# A minibinder at the surface of a type II secretion system protein

Our target is a type II secretion system protein from Betaproteobacteria.

Target sequence: MLALIAAMGMVLATAGEVWHLAQQREKELELLFVGHQFRRAIAQYYEHAPDPNRRYPTSLDALLKDPRYPSTQRYLRRIYADPVGGGKEWGLVKGPAGEIYGVHSLSEEEPVKKSNFSVVDKNFEGKTKYSEWVFVHIPKPSPAR

Starting binder sequence: DDEERREWRRRLRRVLRALARLQRRTIRKVIRVMREGKESGSEEEAIAATARIMAANRKIVRKLLKQLA

Every structure and every effect we discuss comes from a computer prediction, not from a measurement.

## The binder's two helices and its tail

Our first mutant carries I to V at position 31 and A to D at position 69. What the pair does to predicted binding is weaken it, so the starting design remains our template, the best design so far. In the binder's first helix, V31 only grazes the target's L4, which I31 packs against. At the tail, D69 gives up faint contacts with the target's K113 and K114. Elsewhere, binder R58 loses its salt bridge to target E17, and binder L68 its backbone hydrogen bond to target R25. Either replacement could be responsible.

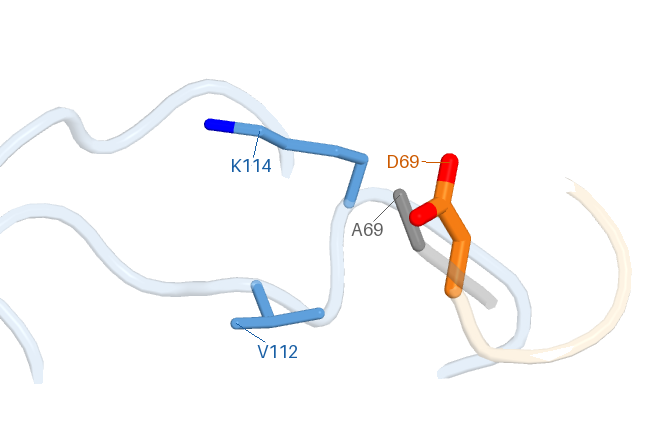
A to D at position 69 near target V112 and K114, with the old side chain gray, the new one orange and target residues blue. The close-ups each come from a single predicted structure, whose polar contacts are dashed; the description keeps to bonds found in a majority of the models.

Next, in the second helix, come I to V at position 47 and L to T at position 65. With the template as the baseline, they keep predicted affinity about level, and the template stays. Either residue at 47 just brushes the target's A3. L65 rests on the target's E17, V18 and L21, while T65 keeps only L21. Binder L68 now packs against L21 too, perhaps compensating. Notice that the R58 salt bridge disappears here without evident cost.

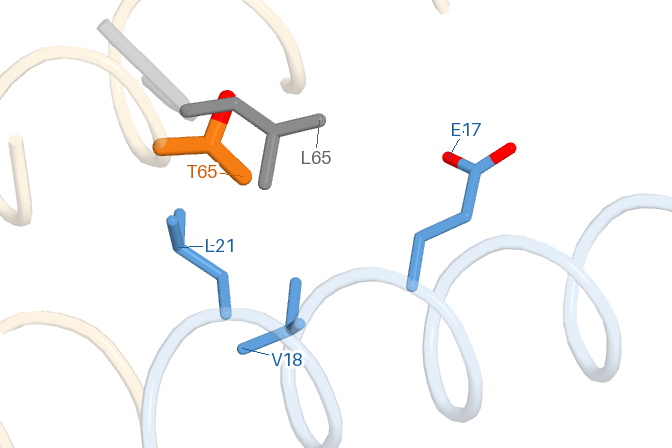
L to T at position 65, with target E17, V18 and L21.

Now take R to F at position 9, in the first helix. Against the template, this mutant likely loses on binding. R9 forms a salt bridge with the target's E26, which an uncharged ring cannot do. Its binder neighbor W8 also loses a hydrogen bond to E26 and its packing on target L29, suggesting that R9 helps organize the whole patch.

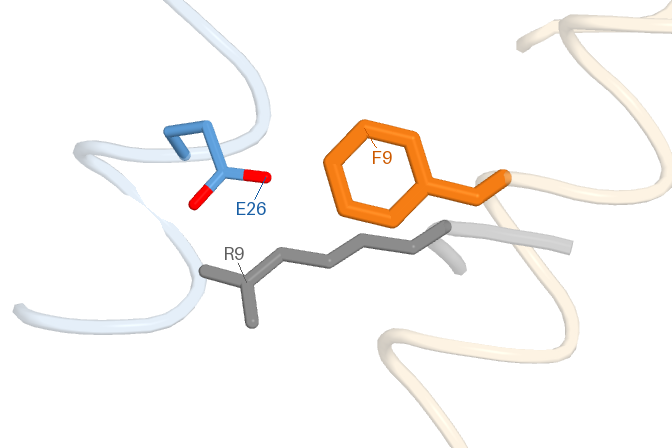
R to F at position 9, with target E26.

Carrying L to I at position 65, the binder is probably no different in strength from the template, which we keep. I65 holds the target's E17 and V18 but releases L21, and binder L68 again takes up that contact. This position seems to tolerate changes of shape.

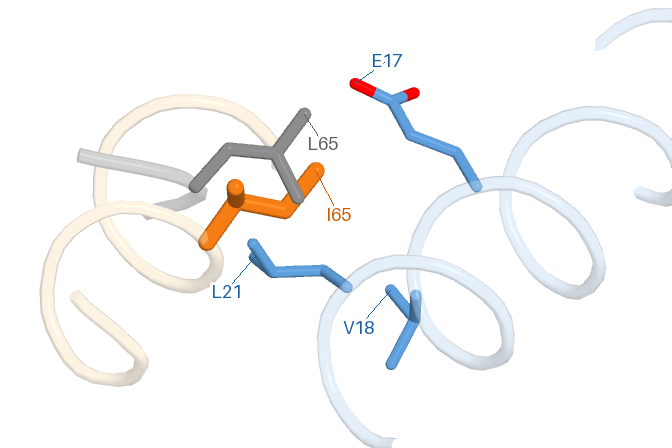
L to I at position 65, with target E17, V18 and L21.

## Around the target's E26 and R25

Here we have R to M at position 9 with Q to N at position 23. By the model's reckoning, this is a weaker binder than the template. N23 retains the packing on target V11 and adds a hydrogen bond to target T14. But M9 has no charge to offer the target's E26, and binder W8 loses the same contacts as with F9. That resemblance points toward position 9, without clearing position 23.

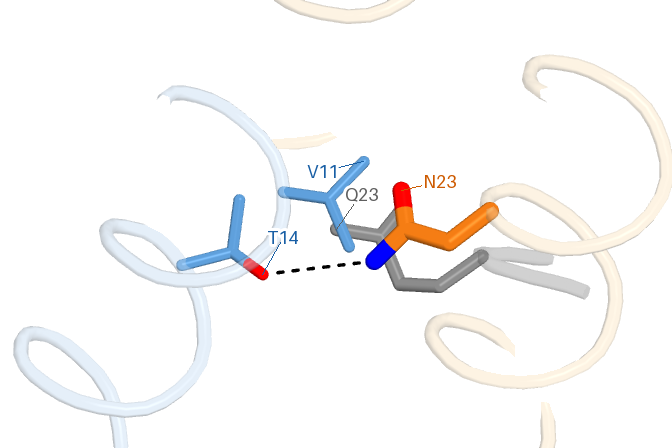
Q to N at position 23, with target V11 and T14.

When introduced together, R to H at position 9 and M to V at position 54 impair predicted binding. H9 trades the salt bridge with target E26 for a hydrogen bond, while V54, in the second helix, still covers the target's A7 and M10. Binder W8 slips off target A22, and binder L68 loses its bond to target R25. Mostly neutral histidine may be a poor substitute for arginine, though V54 could contribute.

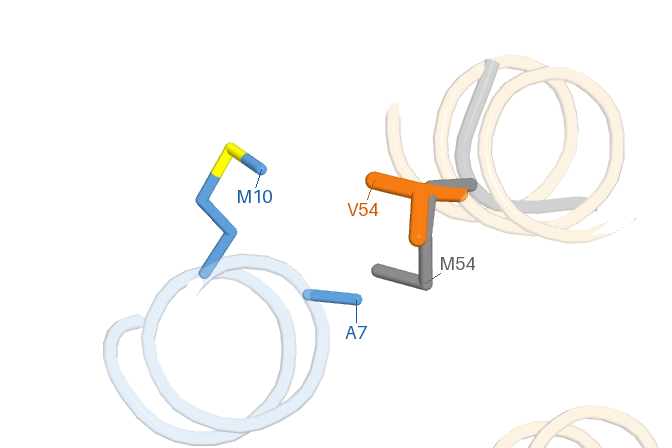
M to V at position 54, with target A7 and M10.

What R to F at position 9 and Q to R at position 23 do to predicted binding is weaken it severely. The model cannot place this binder reliably, so we have no new contacts to read. F9 alone does less harm, which implicates R23, at least in this combination. A long, charged side chain may sit badly where Q23 meets the target's hydrophobic V11.

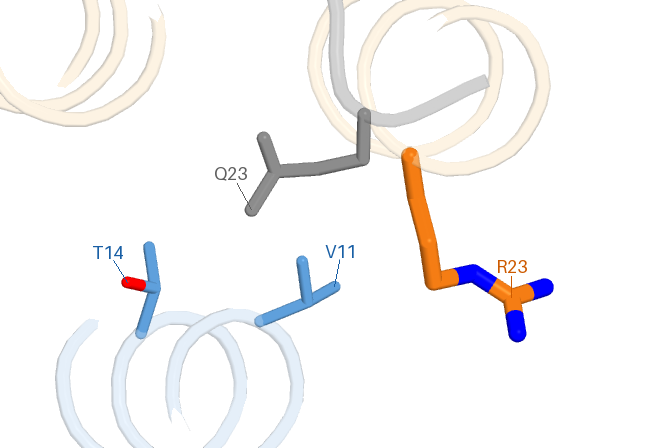
Q to R at position 23, with target V11 and T14.

Consider W to R at position 8. Relative to the template, it sharply lowers predicted affinity, and no dependable arrangement emerges. W8 lies against the target's A22, R25 and L29 and hydrogen bonds to E26. Arginine can donate hydrogen bonds too, but it lacks the broad aromatic face and would bring positive charge near R25. Both plausibly matter.

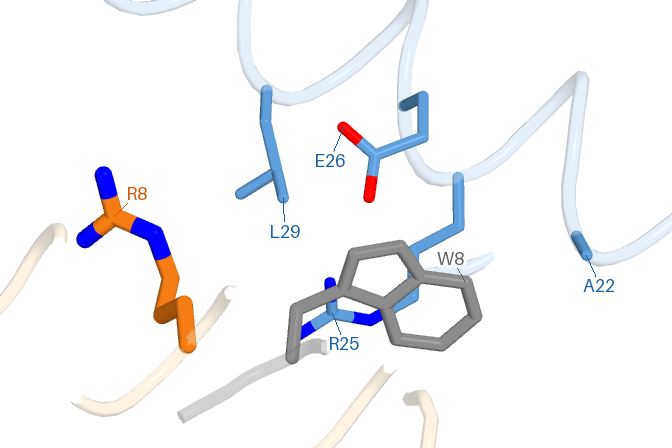
W to R at position 8, with target A22, R25, E26 and L29.

Now we pair R to E at position 5 with L to A at position 68. Against the template, this mutant likely loses heavily on binding, and its placement is uncertain. R5 packs against the target's L29 and forms a salt bridge with E30, so glutamate could turn attraction into repulsion. A68 meanwhile removes hydrophobic bulk from the end of the second helix. We cannot separate these effects.

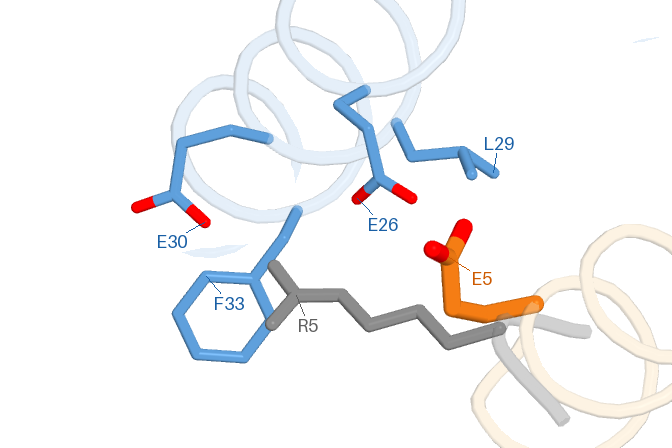
R to E at position 5, laid onto the template's pose, with target E26, L29, E30 and F33.

Carrying L to N at position 68, the binder is probably far weaker than the template, again with no trustworthy docking. L68 bonds to target R25 through its backbone, which asparagine also has, so that contact does not explain the result. Leucine's hydrophobic bulk and preference for helices may hold this end in place.

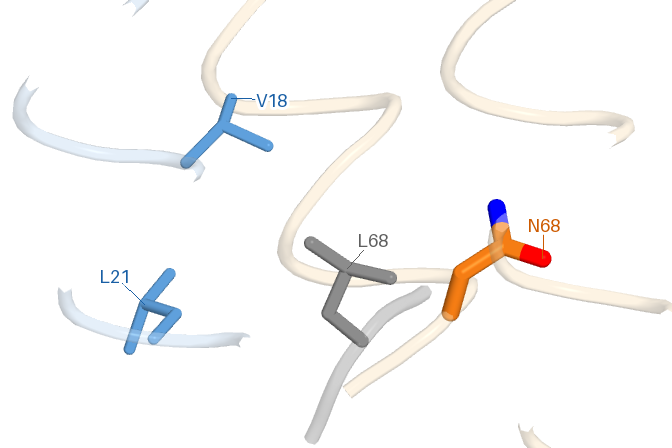
L to N at position 68, laid onto the template's pose, with target V18 and L21.

## Along the target's helical face

We move to T to S at position 50, in the second helix. By the model's reckoning, this mutant binds more strongly than the template, and we carry S50 forward. Both residues merely skim the target's A3, so look at the neighbors. Binder M54 gains packing on target A6, and binder N57 on target M10, although binder V30 leaves target L4. Removing a methyl group may let the second helix settle closer.

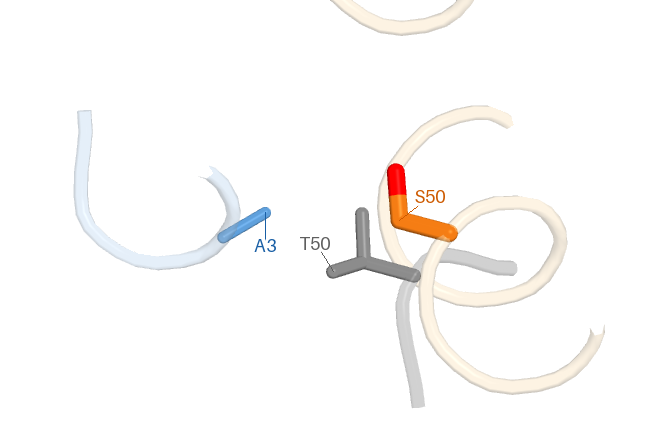
T to S at position 50, with target A3.

When introduced into our new template, E to D at position 4 has essentially no effect on predicted binding, and we keep E4. Both acids make only glancing contact with the target's L29. Shortening the side chain while preserving its charge apparently costs little.

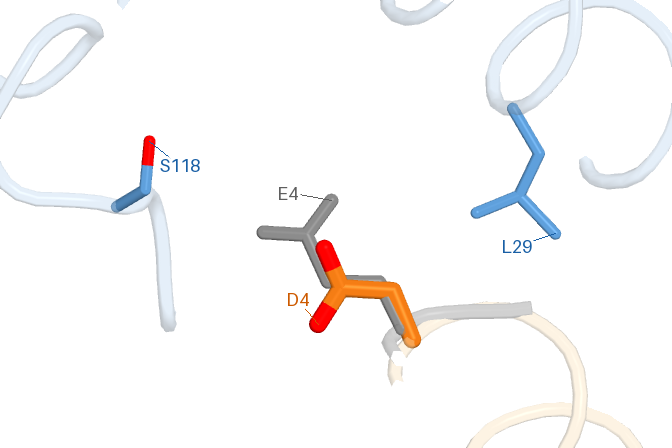
E to D at position 4, with target L29 and S118.

What R to M at position 5 and I to V at position 27 do to modelled binding is weaken it greatly. M5 actually packs against target L29, which R5 hardly reaches in this template. But I27, in the first helix, fits against the target's A7, M8 and V11, and V27 keeps only faint contacts. The hydrogen bonds from binder W8 and L68 vanish too. Lost hydrophobic filling is a plausible cause, as is the lost charge at 5.

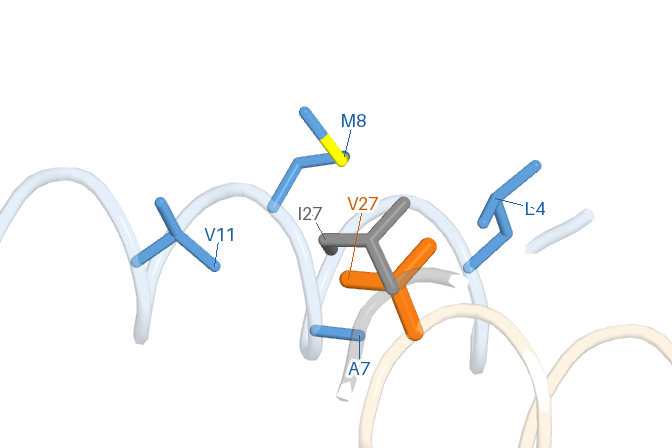
I to V at position 27, with target L4, A7, M8 and V11.

Measured against the template's prediction, W to E at position 8 with V to I at position 30 lowers computed affinity steeply. E8 forms a salt bridge with target R25 and keeps L29, but abandons A22 and E26. I30 adds target L4 to its packing on A7. The binder also shifts, pulling its I27 away from target A7 and M8. With either charge at position 8 faring badly, the missing ring is our main suspect, though I30 is never tested alone.

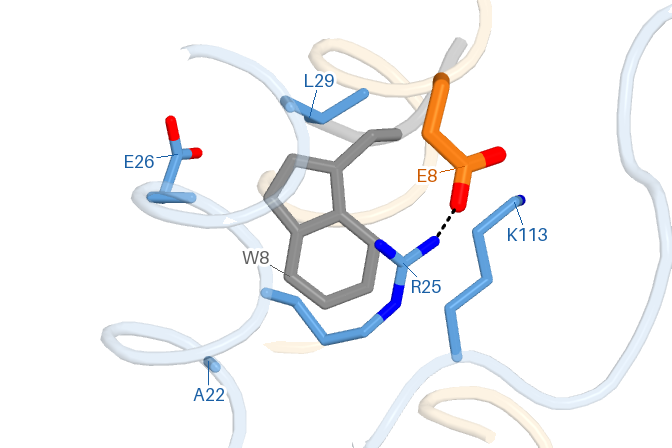
W to E at position 8, with target A22, R25, E26, L29 and K113.

Next come E to Q at position 4 and R to F at position 11. Against the template, they likely lose on binding by a wide margin. Neither new residue keeps a lasting contact, whereas E4 brushes target L29 and R11 sits near target R25. Removing that positive pairing sounds helpful, yet binder W8 loses its packing on target A22. These contacts hardly account for so large a drop.

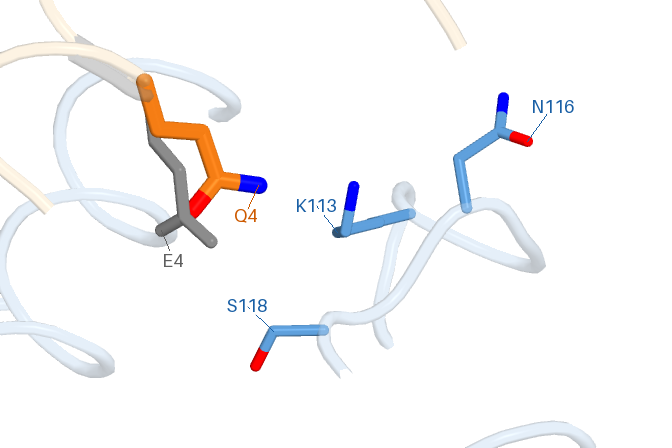
E to Q at position 4, with target K113, N116 and S118.

Carrying L to F at position 16, the binder is probably much weaker than the template. L16 only grazes the target's V18, and F16 makes no consistent contact, while binder L68 gains packing on target L21. The contacts leave this unexplained, though a bulky ring might disturb how the binder's helices fit together.

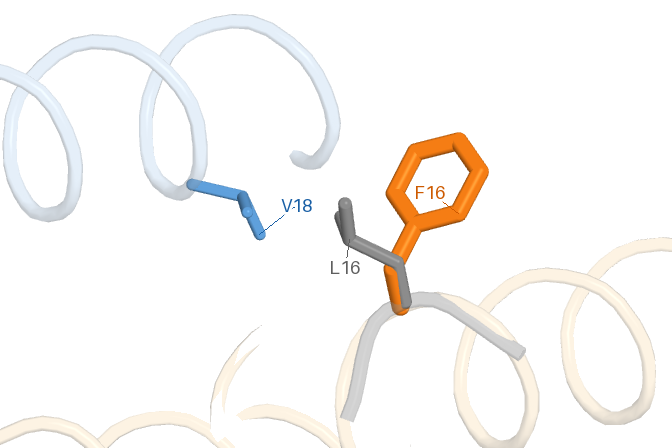
L to F at position 16, with target V18.

## The chain ends and the second helix

Now take D to H at position 1 and A to Q at position 69. By the model's reckoning, this is a stronger binder than the template, and both replacements are carried forward. H1 packs against the target's F33, as D1 does. Q69 keeps the backbone hydrogen bond that A69 makes with the target's loop residue K114, and adds packing against it. Binder E4 gains a hydrogen bond to target S118, despite approaching the acidic D121, and binder R11 no longer sits close to target R25. Better seating at the ends may explain the gain, but neither replacement is tested alone.

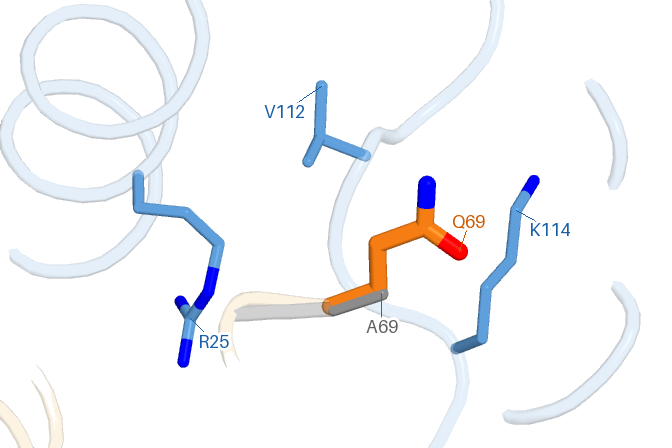
A to Q at position 69, with target R25, V112 and K114.

When introduced into this template, M to S at position 54 and R to Y at position 58 impair predicted binding. M54 spans the target's A6, A7 and M10, while little S54 reaches only M10. Y58 gives up the salt bridge to target E17, although binder R62 takes it over, and binder E4 loses target S118. Since E17 still has a partner, reduced hydrophobic coverage is the more tempting explanation, but it remains an inference.

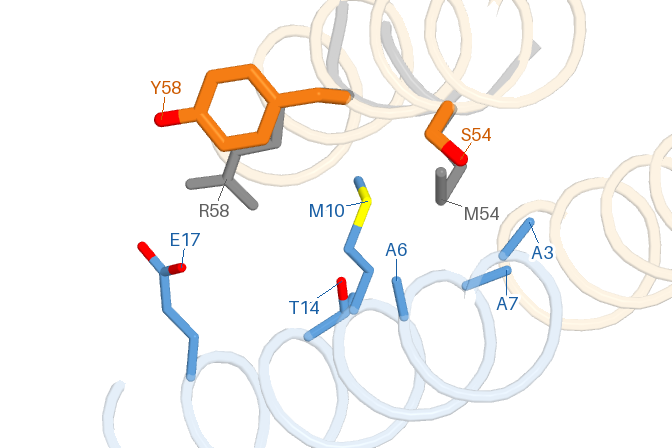
M to S at position 54 and R to Y at position 58, with target A3, A6, A7, M10, T14 and E17.

## What this surface asks of a binder

Our best design combines H1, S50 and Q69. It is predicted to bind far better than the starting design, with a confidently modelled interface.

Final binder sequence: HDEERREWRRRLRRVLRALARLQRRTIRKVIRVMREGKESGSEEEAIAASARIMAANRKIVRKLLKQLQ

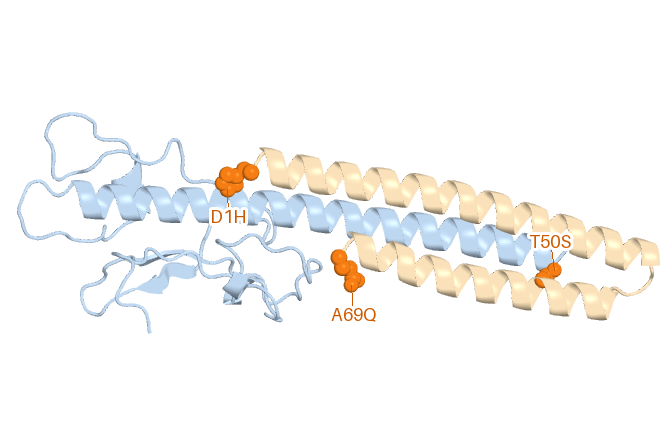
The final complex, with the target pale blue, the binder pale orange and side chains that differ from the start as orange spheres.

The predictions favor an aromatic W8 against the target's A22, R25 and L29, with a positively charged R9 beside it to engage E26. Along the target's hydrophobic stretch from A3 to V11, they favor substantial nonpolar side chains at binder positions 27, 31 and 54, though that evidence comes from paired replacements. They also favor a small serine at 50, leucine at 16 and 68, and H1 together with Q69, which rest on the target's F33 and K114.

Position 65 tolerates some variation, and position 4 accepts either acid. The predictions argue against a charge at 8, losing arginine at 9, a bulky ring at 16 and asparagine at 68. More tentatively, they argue against replacing R5 or putting arginine at 23.